# Mutating a minibinder against a bacterial nucleotidyltransferase domain

The surface this binder covered combined a helical face with neighboring strands and loops, and displayed both hydrophobic and charged side chains. It belongs to a bacterial polymerase beta nucleotidyltransferase domain-containing protein. All structures and binding effects here came from computed predictions, and none was measured.

Target sequence: MVHVEASGGLMSQLTAEQLEAARQYHRERDAKRRAEREAYRQEWLDQARTAIRQLAPGFPALRRAWLFGSIVQPGRFRRDSDIDIAVECPDLEQESAFWQAMERELRRNVDVRPYVGAIVQAVAWYGEIVYEREDAHSSQQRRKIKP

Starting binder, 94 residues: SWKEKFADAKSIEELIEALEDLFEEAKKVPGVKTEVEARKYVNSQYPGYLAYRIAKQLKKISPDKIEEYIEYLKEQGVISEEVAEKIREILKEM

The binder initially made most of its contacts through helix 4. Each variant was built on the working design, the best one so far, and compared with it.

## D8S

With D8S, the predicted association with the target deteriorated. The binder's Asp8, in helix 1, had no steady target contact, and the serine variant could not be docked with confidence. The contacts offered no explanation.

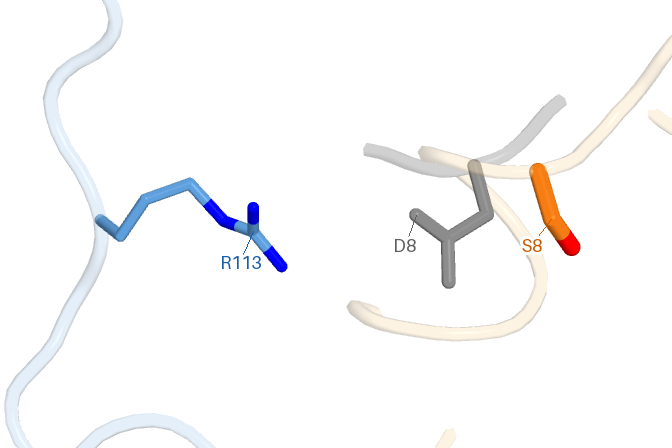
D8S beside target Arg113, with the old side chain gray, the new one orange and target residues blue. Dashes in these pictures mark polar contacts in a single prediction; the description keeps to bonds found in a majority of the models.

## K28M

With K28M, the binder was predicted to bind far less avidly. Methionine removed a charge from helix 2 and left no reliable pose. Since Lys28 had made no lasting contact with the target, the cause was unclear.

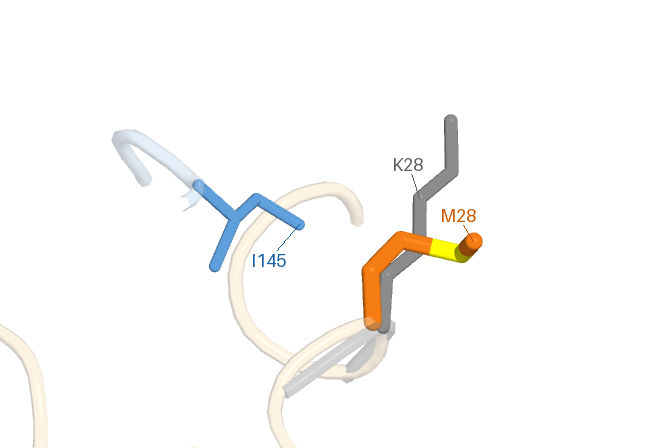
K28M near target Ile145, with the variant laid onto the earlier design's pose.

## G48R + Y52T

This variant was expected to bind much less tightly than the working design. In helix 4, Gly48 had formed a backbone hydrogen bond to target Glu93, while Tyr52 lay against target Trp99 and Gln100 and hydrogen-bonded to Glu103. No dependable pose remained. Arginine may have crowded a close approach, or threonine may have been too short to replace the ring.

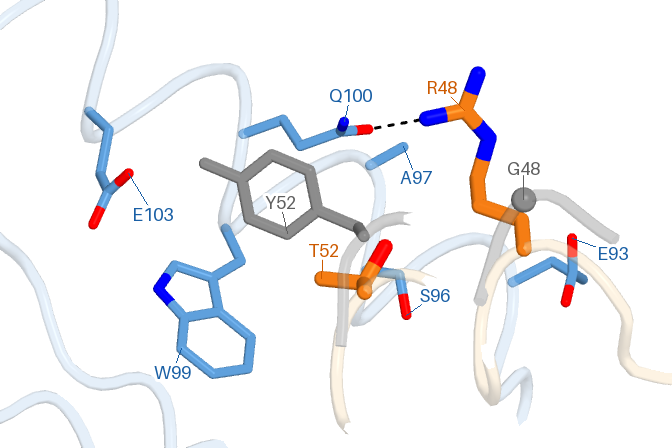
G48R and Y52T with target Glu93, Ser96, Trp99, Gln100 and Glu103.

## L22V + Y41H + Y49T + K56L

With these mutations, the modelled association deteriorated sharply, and the binder's placement became uncertain. Its Leu22 and Tyr41 had no steady target contacts, but Tyr49 had rested on target Leu92 and Ser96, and Lys56 had formed a salt bridge with Glu103 and a hydrogen bond to Asn109. Losing that ring or that charge could have contributed, though neither change was tested alone.

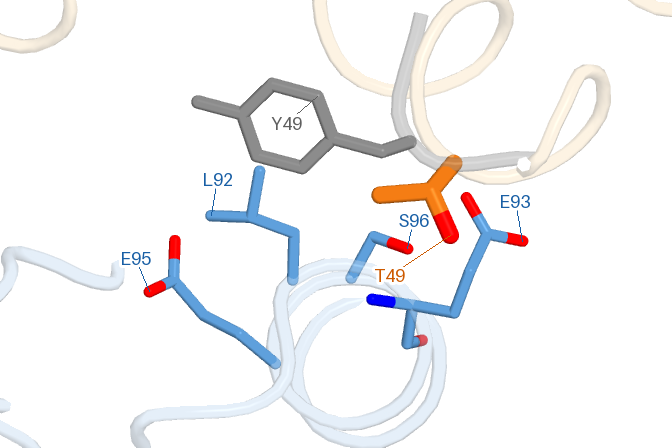
Y49T near target Leu92, Glu93, Glu95 and Ser96, laid onto the earlier design's pose.

## Y46A

With Y46A, the binder was predicted to bind much less avidly. Its Tyr46, in the loop before helix 4, had packed against target Leu92, and the alanine variant found no convincing pose. A methyl group was probably too small to cover that leucine.

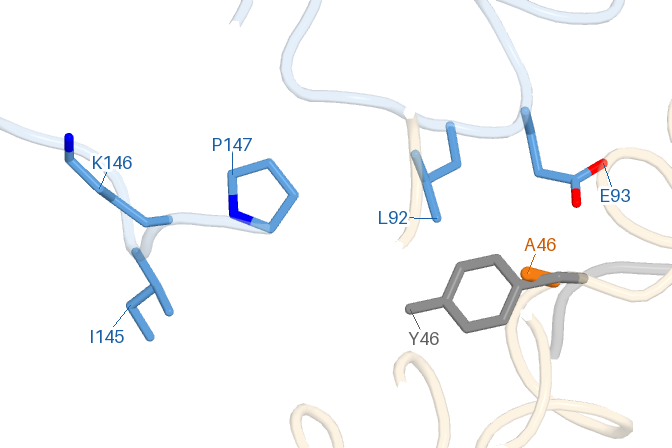
Y46A with target Leu92, Glu93, Ile145, Lys146 and Pro147.

## D8S + L22F + E75S + I90V

This variant was expected to bind more tightly, and it became the working design. The larger Phe22, in helix 2, reached target Leu92, and Ser8 grazed target Arg113. Position 75 stayed off the interface, while Val90 gave up isoleucine's faint contact with target Gln100.

Elsewhere, the binder's Arg53 gained a salt bridge to target Glu95 and a hydrogen bond to the Val112 backbone, though Lys56 stopped packing on target Glu103. No single mutation could be credited, and D8S had fared worse on its own.

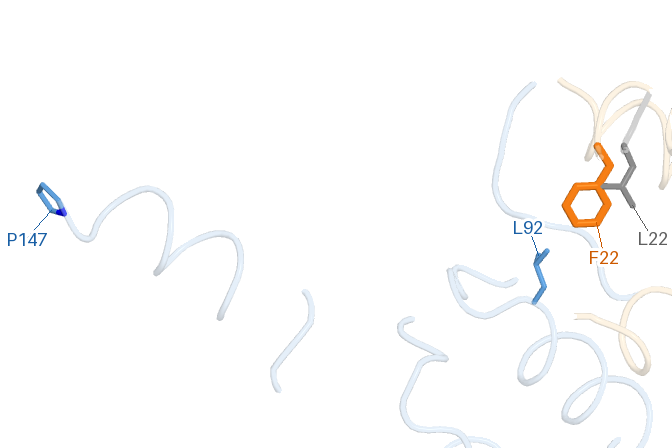
L22F with target Leu92 and Pro147.

## K3L + I61Y

With K3L + I61Y, the predicted association improved, and both were carried forward. In helix 1, Lys3 had packed on target Pro114, whereas leucine only brushed Pro114 and Leu92. Position 61, in helix 4, had no steady target contact before or after.

The gains appeared elsewhere: the binder's Ser8 hydrogen-bonded to target Arg113, Lys56 packed on Glu103 again, and Lys60 paired with Asp82. Binder Arg53 no longer sat near the like-charged target Arg113, and Phe22 left target Leu92. A small shift in docking may have improved the charge pairing.

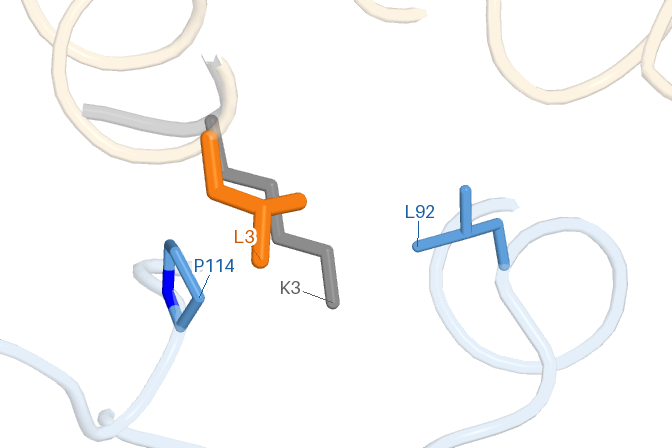
K3L with target Leu92 and Pro114.

## R39K

With R39K, the binder was predicted to bind more avidly, and the mutation joined the working design. The swap preserved a positive charge in helix 3. Neither side chain engaged the target steadily, so the contacts did not account for the gain.

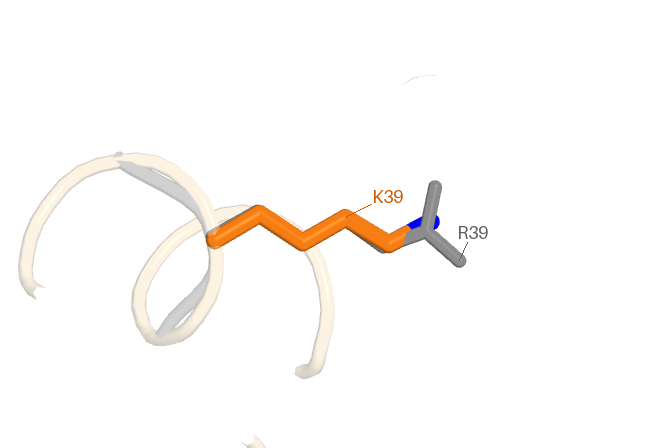
R39K, with no target residue close enough to be drawn.

## E4F + E93P

This variant was expected to bind less tightly than the working design. The binder's Glu4 had packed on target Val116 and hydrogen-bonded to the Ala118 backbone, whereas phenylalanine only leaned on Ala118. In helix 6, the binder's own Glu93 had hydrogen-bonded to target Gln100 and formed a salt bridge with Arg104. Proline did neither and may also have strained the helix.

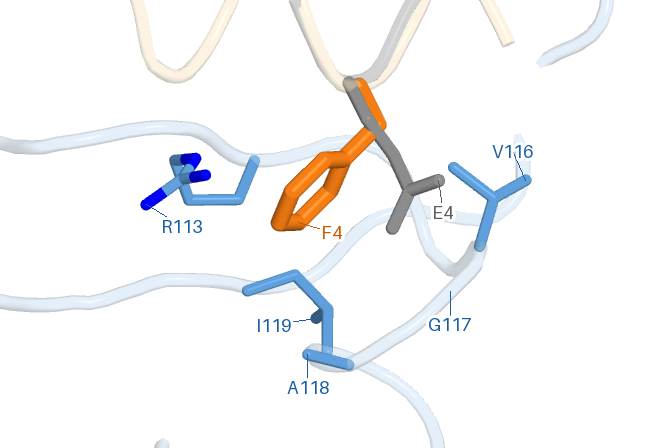
E4F with target Arg113, Val116, Gly117, Ala118 and Ile119.

## Y46V + R53F

With Y46V + R53F, the modelled association deteriorated greatly. Valine preserved the loop's contact with target Leu92. Phe53 still lay on target Trp99, but could not reproduce arginine's bonds to Glu95 and the Val112 backbone. The binder's Ser8 and Lys60 also lost their polar partners. Some added packing nearby apparently did not compensate.

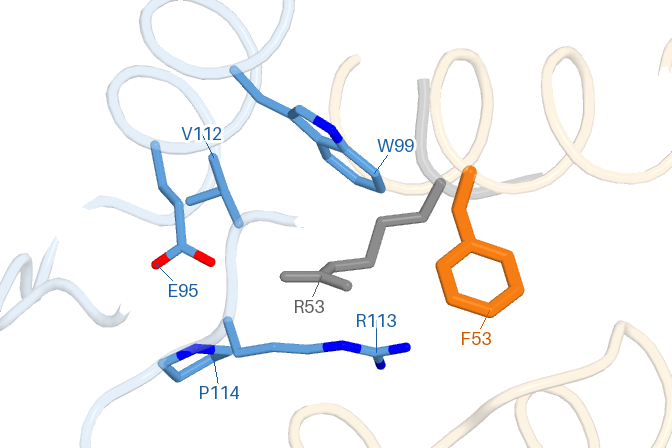
R53F with target Glu95, Trp99, Val112, Arg113 and Pro114.

## A7I + Y49F

With A7I + Y49F, the binder was predicted to bind less avidly. Phe49 kept tyrosine's packing on target Leu92 and its backbone hydrogen bonds to Glu93 and Ser96. Ile7 extended alanine's contact with target Pro114 to Arg113, but binder Glu4 slipped off Val116, Ser8 lost its bond to Arg113, and Tyr52 stopped packing on Glu103. The extra bulk may have displaced helix 1, though neither mutation was isolated.

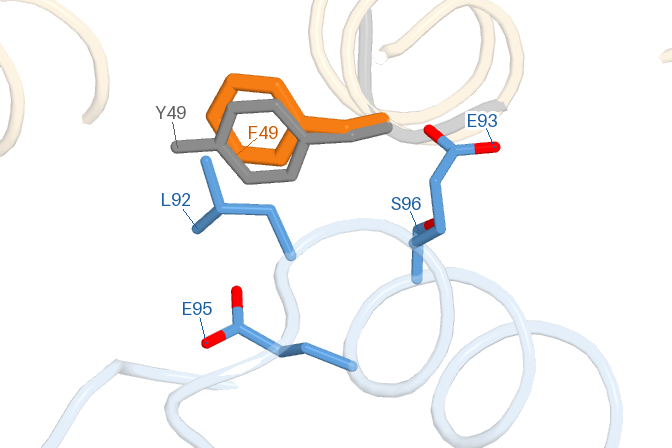
Y49F with target Leu92, Glu93, Glu95 and Ser96.

## E4V + A7S + S8H + R53H

This variant was expected to bind far less tightly. Helix 1 largely let go: Val4 and His8 had no steady target contacts, and Ser7 merely grazed target Arg113 where alanine had packed on Pro114. His53 retained target Trp99 but lost Glu95 and Val112. The damage could have come from either site or both.

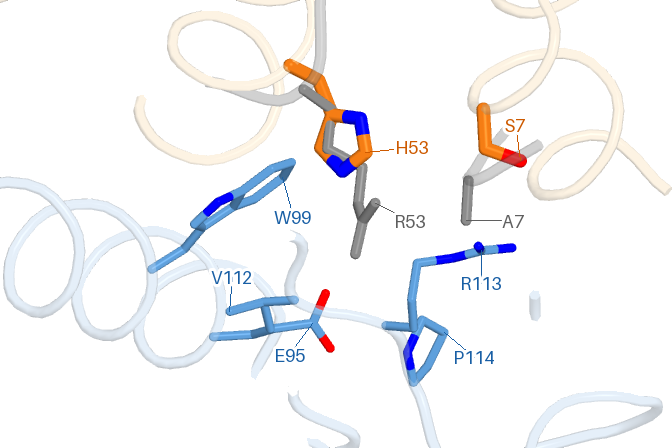
R53H and A7S with target Glu95, Trp99, Val112, Arg113 and Pro114.

## Q45I

With Q45I, the predicted association deteriorated. Both side chains at this helix 3 position only skimmed target Glu93. Helix 1 gained contacts, but the binder's Arg53 lost its salt bridge to target Glu95, and Lys56 lost its packing on Glu103 and its bond to Asn109. The cost therefore seemed indirect.

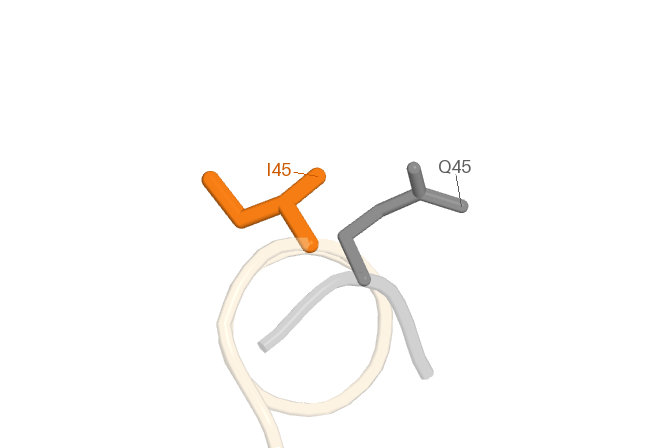
Q45I, with no target residue close enough to be drawn.

## Y52H

With Y52H, the binder was predicted to bind far less avidly. Histidine stayed against target Trp99 and Gln100, but hydrogen-bonded to Ser96 instead of Glu103. The binder's Lys56 also lost its packing on target Glu103 and its bond to Asn109. The shorter side chain probably could not reach the glutamate as tyrosine had.

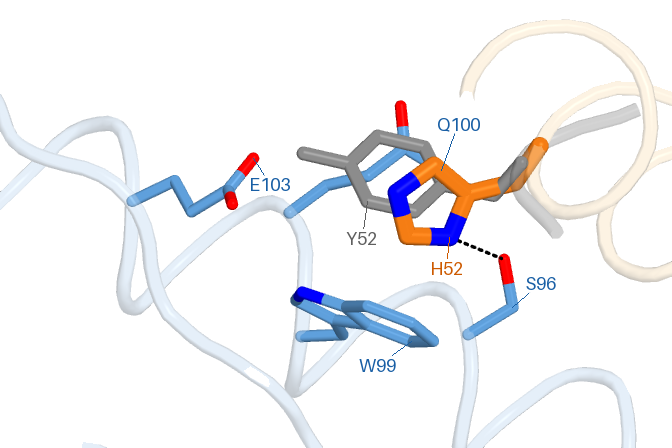
Y52H with target Ser96, Trp99, Gln100 and Glu103.

## P47K + Y52F

This variant was expected to bind much less tightly than the working design. Lys47, like the proline it replaced in helix 4, hardly met target Glu93. Phe52 packed on target Ser96, Trp99 and Gln100 but had no hydroxyl for Glu103, and binder Lys56 loosened as it had with Y52H. That parallel pointed to the hydroxyl, although P47K may have contributed.

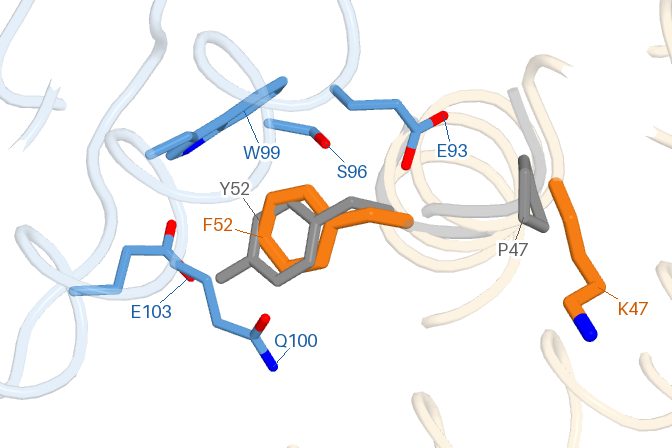
P47K and Y52F with target Glu93, Ser96, Trp99, Gln100 and Glu103.

## R53H

With R53H alone, the modelled association deteriorated sharply. Histidine again kept target Trp99 while losing the salt bridge to Glu95 and the bond to the Val112 backbone. The binder's Ser8 and Glu93 lost hydrogen bonds too. Together with the phenylalanine result, this suggested that the site needed arginine's reach and charge as well as its packing.

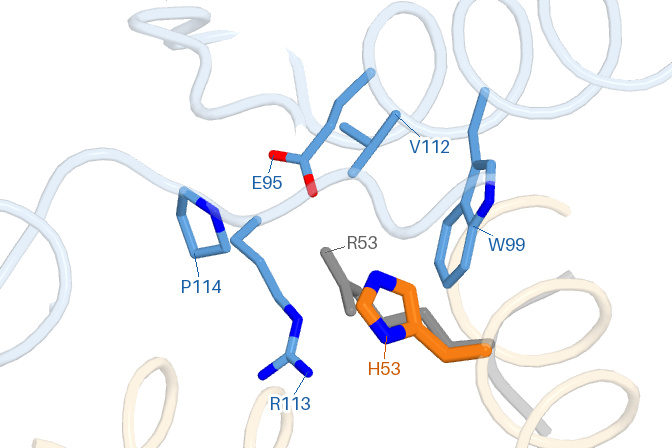
R53H with target Glu95, Trp99, Val112, Arg113 and Pro114.

## E93R

With E93R, the binder was predicted to bind less avidly. Reversing this helix 6 charge removed the links to target Gln100 and Arg104, as proline had, and may have added repulsion from Arg104. New helix 1 contacts with target Lys146 and Pro147 apparently did not make up the loss.

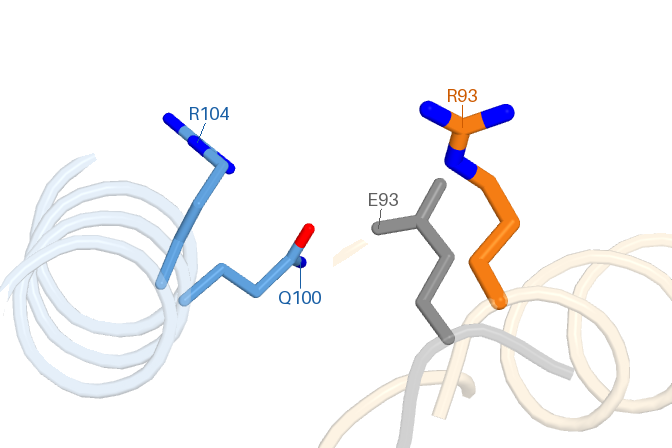
E93R with target Gln100 and Arg104.

## The final design

The best design overall carried K3L + D8S + L22F + R39K + I61Y + E75S + I90V. It had a confidently modelled interface and was predicted to bind far better than the starting binder.

Final sequence: SWLEKFASAKSIEELIEALEDFFEEAKKVPGVKTEVEAKKYVNSQYPGYLAYRIAKQLKKYSPDKIEEYIEYLKSQGVISEEVAEKIREVLKEM

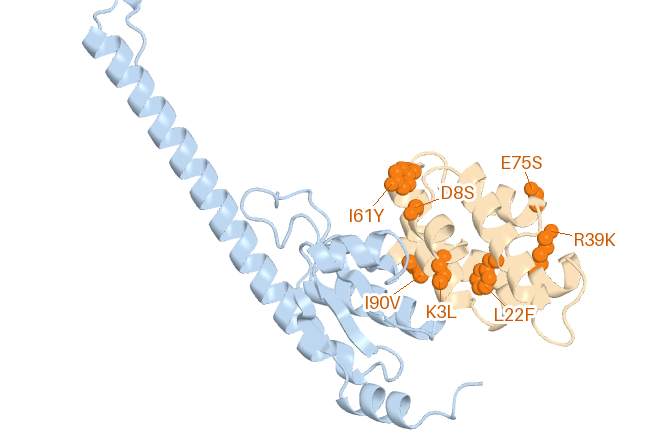
The final complex, with the target pale blue, the binder pale orange and side chains that differ from the start as orange spheres.

## What this target wants from a binder

The predictions favored keeping helix 4's combination of packing and polar bonds around target Trp99. The clearest preferences were for binder Tyr52, with its hydroxyl on target Glu103, and Arg53, reaching Glu95 and the Val112 backbone. The binder's Lys56 and Lys60 supplied positive charge for target Glu103 and Asp82, while its Glu93 supplied negative charge for Arg104.

Target Leu92 was covered by the binder's aromatic Trp2, Tyr46 and Tyr49, with Gly48 allowing a close backbone approach nearby. On helix 1, the predictions favored Glu4 for the target's Ala118 backbone, a small Ala7 against Pro114 and, in the final context, Ser8 beside Arg113, though these preferences came from combined mutations.

They disfavored shrinking binder position 46 to alanine, reversing the charge at binder position 93, and replacing Tyr52 or Arg53 with rings that kept the packing but lost the original polar bonds. Mutations away from the interface moved the predictions in both directions, so those positions should not be assumed neutral.